The target is a MarR-family DNA-binding transcriptional regulator from Bacteroidota.

Target sequence: MTFSDILIKLRKIVRSINLESKRVEKEQGVSIPQLLCLQFLAEQKDYRTNAAKLKTFLNLNASTISGILRRLEKKGLVAKLPKTLDKRVTLISLTANGMELLQSAPITFQQKLSEKLQALPPEKLQIITEGIDLLTKLMEVEEIDASPIITAEEFESE

Starting binder: SNALAMELAALIFEAIQLLMAYWALQDYDPEAEDEDEDEDGEEAERRRAERERAREEMLERMRRQLDELDRRQDEVIARIEEEERQQ

All structures and binding effects described here are computed, and none has been measured.

What verdict would you give the binder swaps F13->M/R55->W/D67->Y? Strongly unfavourable: predicted binding drops far below that of the starting design, which remains the current lead. M13 nestles against target M139 and V141, and W55 still lies against target R71, now without a like charge. However, Y67 gives up the salt bridge D67 made with target K22, and binder E31 and R63 lose links to target R70 and N18, respectively. These polar losses may outweigh the added packing.

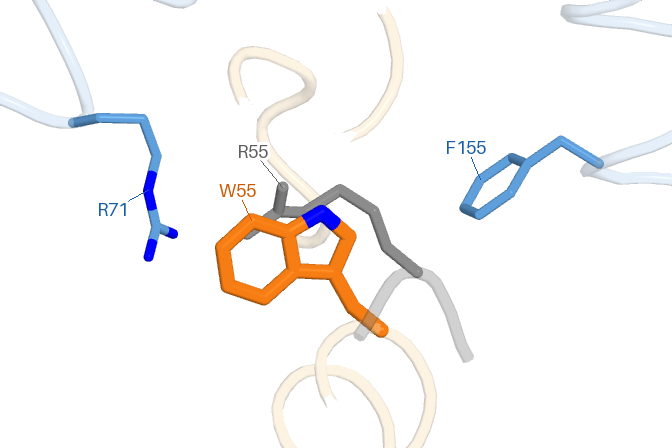
R55->W beside target R71 and F155, with the old side chain in gray, the new one in orange and target residues in blue. Dashes in these pictures mark polar contacts in a single prediction; the text counts only contacts that most of the models share.

Can the M20->A/D27->E/A54->Q variant out-bind the current lead? No, it is predicted to tie, and ties are not carried forward. At the end of the binder's first helix, the longer E27 keeps the hydrogen bonds to target S31 and Q34 and adds packing on Q34 and T64. Meanwhile, A20 cannot reach target I144 as methionine did, and binder D29 lets go of target S66 and G67. Position 54 makes no steady contact, and the other changes may simply cancel.

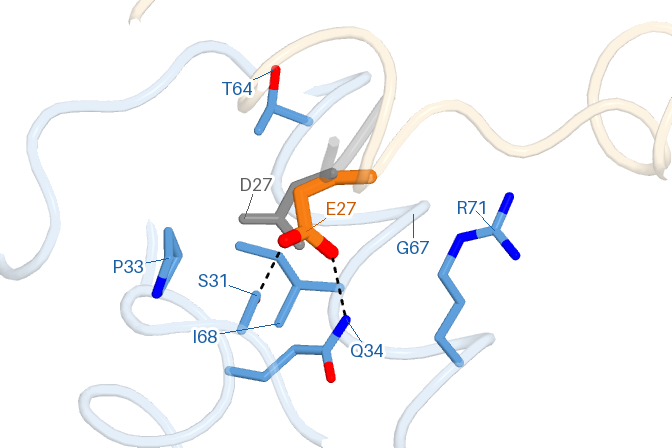
D27->E among target S31, Q34, T64 and I68.

In your opinion, does P30->I/A54->E/Q73->M push affinity up or down? Neither direction, the prediction suggests. In the second helix, M73 still rests on target R11 but loses glutamine's hydrogen bond, so that bond appears dispensable. Loop position 30 only grazes target R71 with either side chain, and E54 finds no partner.

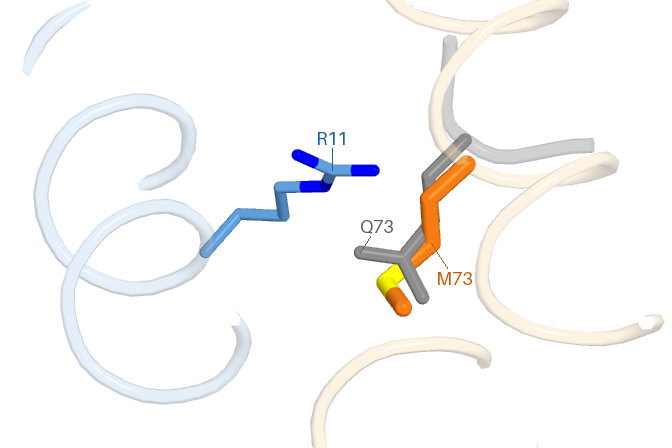
Q73->M next to target R11.

Does E50->S/E52->D/I77->Y weaken or strengthen association with the target? It weakens it in the model, so the current lead stays. Binder E52 forms salt bridges with target R70 and R71, and the shorter aspartate holds neither. Y77 retains isoleucine's contact with target I8 but loses R11. Position 50 has no steady contact, making the other two swaps the likelier causes.

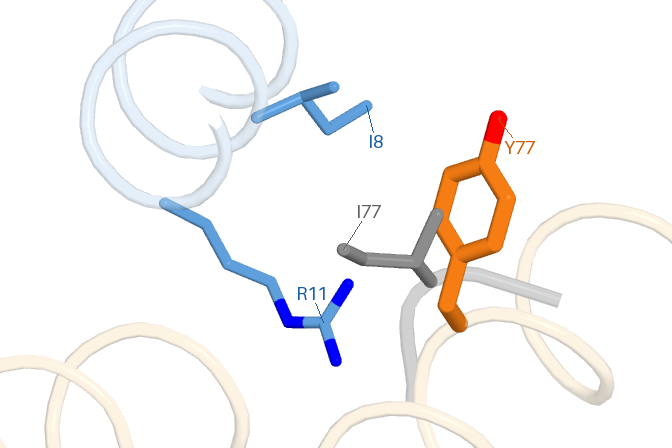
I77->Y near target I8 and R11.

How would you judge L8->A/Y28->Q/R47->K? Unfavourable: predicted binding goes down, and the swaps are dropped. In the first helix, L8 packs against target L7, which alanine can only brush, plausibly leaving a hydrophobic patch underfilled. Q28 preserves the hydrogen bond to target R71, a backbone bond that does not require tyrosine. Position 47 stays out of contact, while binder R55 loses its packing on R71.

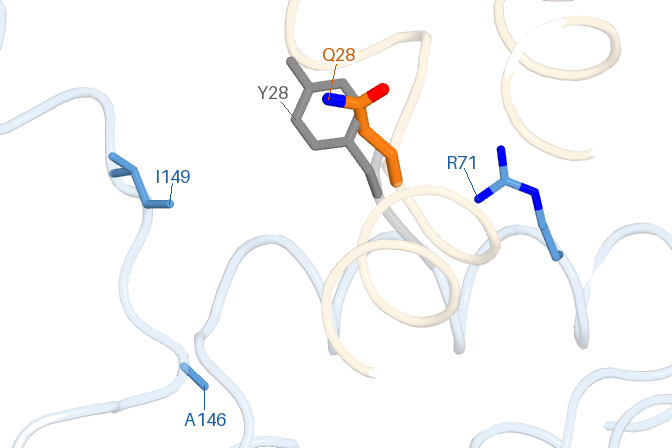
Y28->Q with target R71, A146 and I149.

Can A24->M/M58->I/D74->N bind better than the current lead? No, it is predicted to fall short. M24 gains contact with target P148, and I58 loses only a glancing touch on target I150. The likelier cost is at binder position 74, where aspartate pairs with both R11 and R15 of the target, but neutral asparagine offers just a hydrogen bond to R11. Binder E31 also loses its salt bridge to target R70.

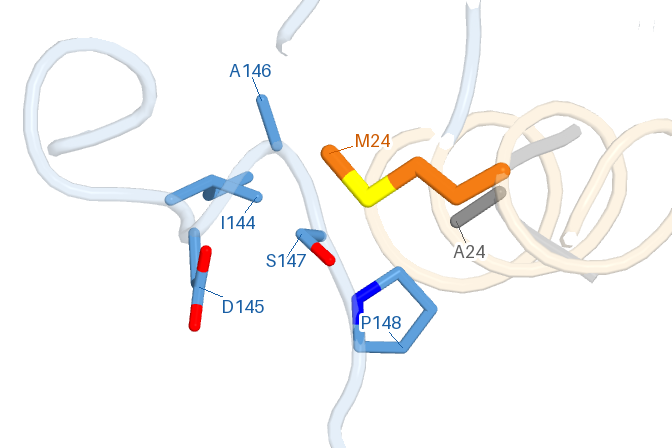
A24->M alongside target residues I144 to P148.

Would you expect Y22->H/D27->Y/M58->L to move affinity up or down? Sharply down in the prediction, and the variant is discarded. In the current lead, Y22 hydrogen-bonds to target E25, D27 does so to target S31 and Q34, and M58 hardly meets the target. The variant has no reliable modelled placement, so new contacts cannot explain the result. A bulky ring may fit poorly in the small polar site at 27, but that is conjecture.

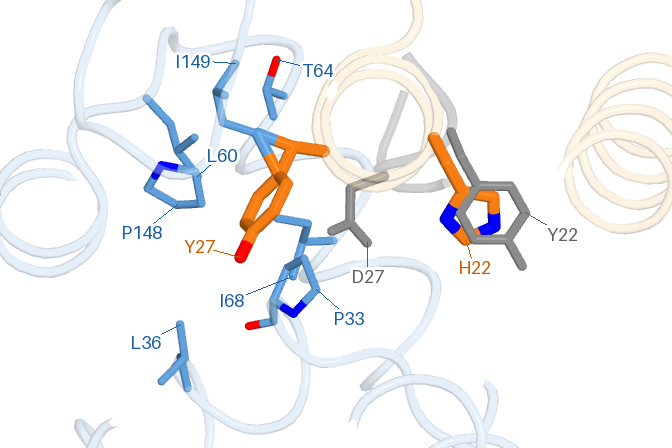
D27->Y and Y22->H, with target residues including P33, T64, I68 and P148.

Does N2->D/E37->S/Q73->E loosen or tighten the binder's hold? It is predicted to tighten it, and this variant becomes the current lead. E73 keeps its packing on target R11 and turns a hydrogen bond into a salt bridge, joining binder D70 and D74 in an acidic cluster facing R11 and R15. Binder A24 also picks up target P148. Since positions 2 and 37 make no steady contact, the new charge pair is the most plausible source of the gain, though it is not tested alone.

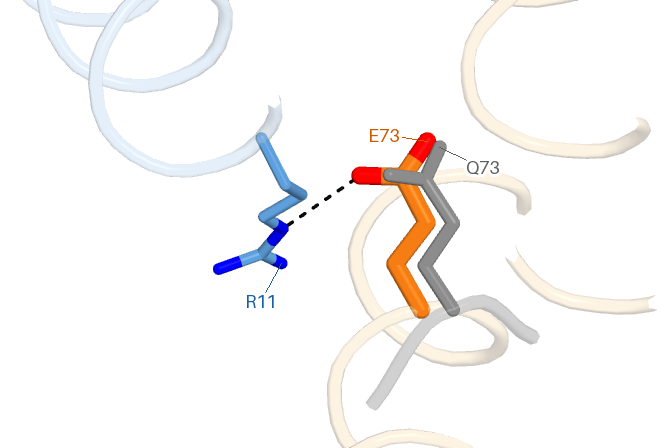
Q73->E next to target R11.

What is your verdict on L8->Y/M20->Y/R55->W? Very unfavourable: computed binding falls far below the current lead, which is retained. Large aromatics replace the leucine on target L7, a methionine with no steady contact in this lead, and the arginine lying against target R71. The model cannot place this binder with confidence, so crowding is only a guess. Both variants containing R55->W fare very poorly, but each carries other swaps.

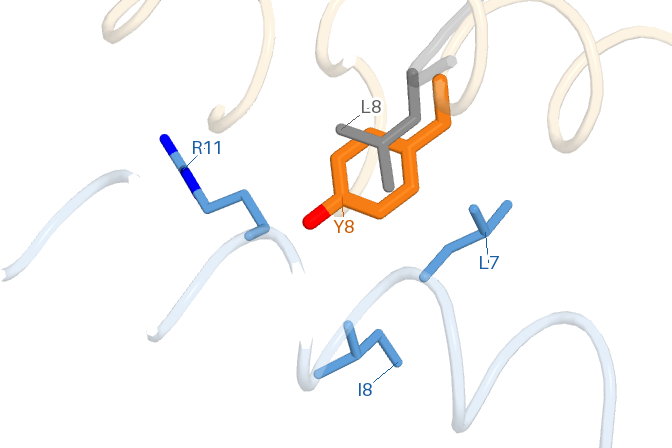
L8->Y near target L7, I8 and R11.

Can A5->Y/Y22->R/E73->Q outdo the current lead? No, it is predicted to fall far short. Y5 extends alanine's contact with target F3 to S4, and R22 replaces a hydrogen bond to target E25 with a salt bridge. Yet Q73 surrenders the salt bridge to target R11, and the whole binder shifts, with L19 leaving target N18 and A24 leaving P148. Attractive local contacts may count for little if they unseat the helix.

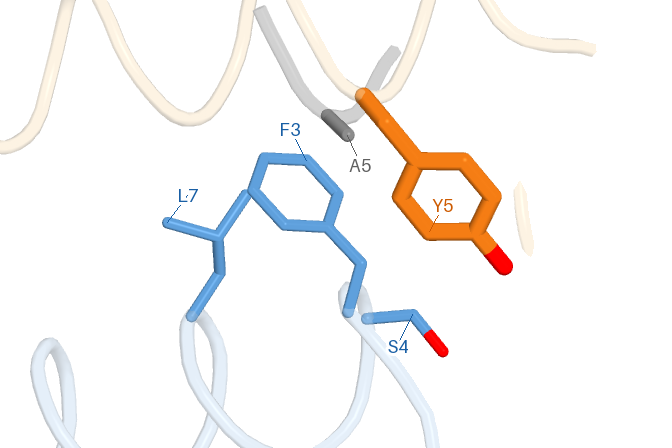
A5->Y beside target F3, S4 and L7.

Which way do you think L19->N/D27->N/I77->Q sends affinity? Down, by the prediction, so none of these swaps is kept. N27 preserves aspartate's contacts, and Q77 stays on target I8 while trading packing on R11 for a hydrogen bond. N19, however, only skims target V14 and N18, whereas leucine sat against N18. Binder L8 also comes off target L7, and W23 moves from target I17 and S21 to P33, suggesting a less snug first helix.

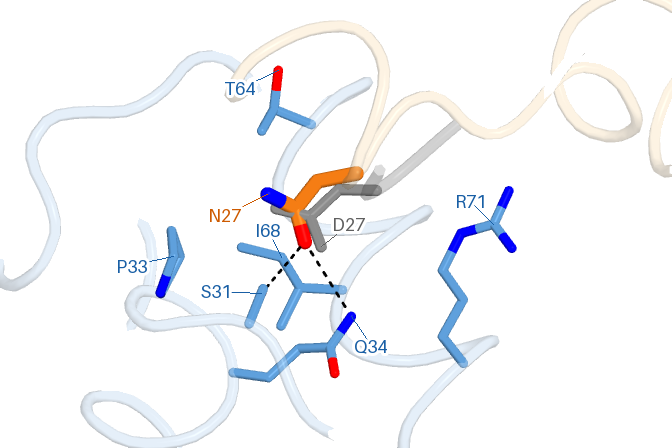
D27->N among target S31, Q34 and I68.

Does L19->T/A32->E/R63->M weaken or strengthen the association? It weakens it in the model, leaving the current lead in place. In the second helix, R63 hydrogen-bonds to target N18, packs on K22 and forms a salt bridge with E25; methionine keeps only the packing. T19 supplies its own hydrogen bond to N18 but gives up leucine's packing, apparently too little compensation. E32 loses merely a faint contact with target R70.

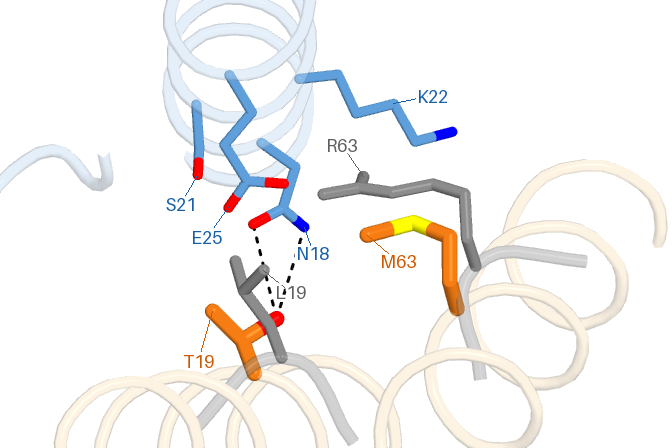
R63->M and L19->T with target N18, S21, K22 and E25.

How would you rate M20->P/W23->A/P30->V for binding? Neutral: predicted binding is flat, and the current lead stands. Alanine removes W23's packing on target I17 and S21 and its hydrogen bond to S21. Position 20 has no steady contact before or after, although proline usually strains a helix, and V30 grazes target R71 as proline did. The contacts do not explain why so much change costs so little.

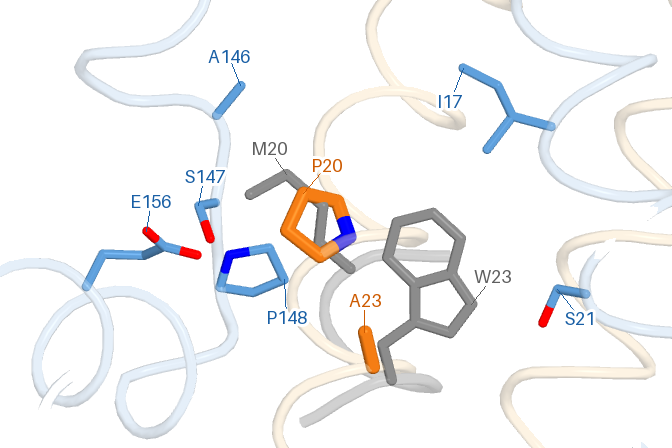
M20->P and W23->A near target I17, S21 and P148.

Can F13->M/L19->M/E31->R out-bind the current lead? Yes, it is predicted to, and it takes over as the current lead. M19 keeps leucine's contact with target N18 and also reaches V14, while M13 packs on target M139 as phenylalanine did. In the loop, R31 lies against target R70 despite their like charges, and binder P30 replaces D29 in packing there. Fuller hydrophobic contact at 19 would fit the poorer results with asparagine and threonine, but no swap can be credited alone.

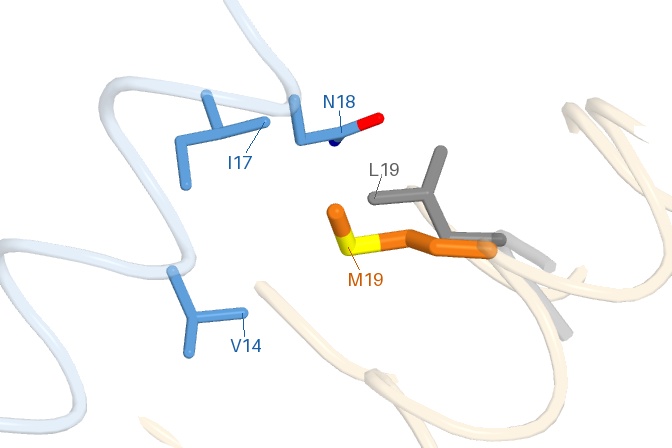
L19->M beside target V14, I17 and N18.

What is your view: does E39->A/R48->V/A54->Q raise or lower affinity? Neither, it seems from the prediction, so the swaps are not adopted. None of these binder positions touches the target steadily, before or after. The loop rearranges around target R70, with D29 packing there in place of P30 and E35 forming a salt bridge, to no apparent net benefit.

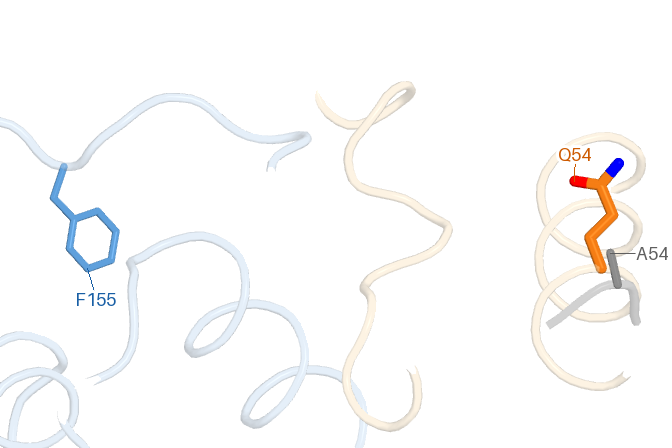
A54->Q with target F155.

The best design overall carries N2->D/F13->M/L19->M/E31->R/E37->S/Q73->E. It is predicted to bind better than the starting design, with a confidently modelled interface.

Final binder: SDALAMELAALIMEAIQLMMAYWALQDYDPRAEDEDSDEDGEEAERRRAERERAREEMLERMRRQLDELDRREDEVIARIEEEERQQ

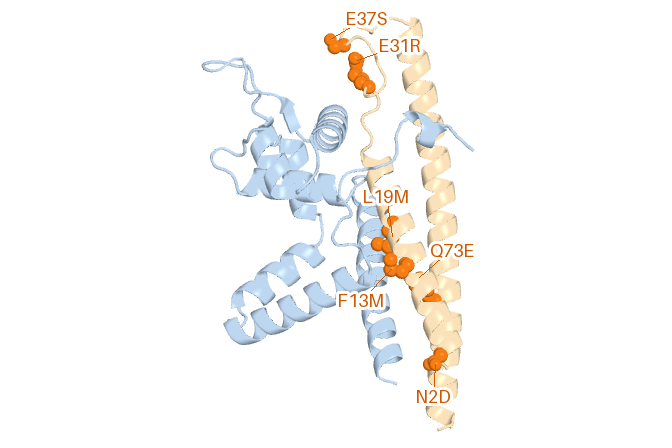
The final complex, with the target in pale blue, the binder in pale orange and side chains that differ from the start as orange spheres.

For this target, the predictions favour a hydrophobic face on the binder's first helix: A5, L8, A9, I12, M13, I16 and M19 cover target F3, L7, L10, V14, N18 and M139. On the second helix they favour charge matching, with acids at 70, 73 and 74 for target R11 and R15, D67 for K22, the long E52 for R71, and R63 for E25 and N18. Nonpolar I77 covers target I8.

Where the first helix meets the loop, the favoured arrangement keeps Y22 on target E25, aspartate or glutamate at 27 for S31 and Q34, and D29 on S66 and R70. Binder position 54 appears tolerant, as does 30, and smaller residues at 20 and 23 cost little in the variants tried.

The predictions argue against neutralising the charged partners at 63, 67, 73 and 74 (though 73 accepts methionine about as well as glutamine), shortening E52, shrinking L8, making 19 small and polar, or adding bulky aromatics at 5, 8, 27, 55, 67 or 77. Every variant combines several swaps, so these preferences remain inferences.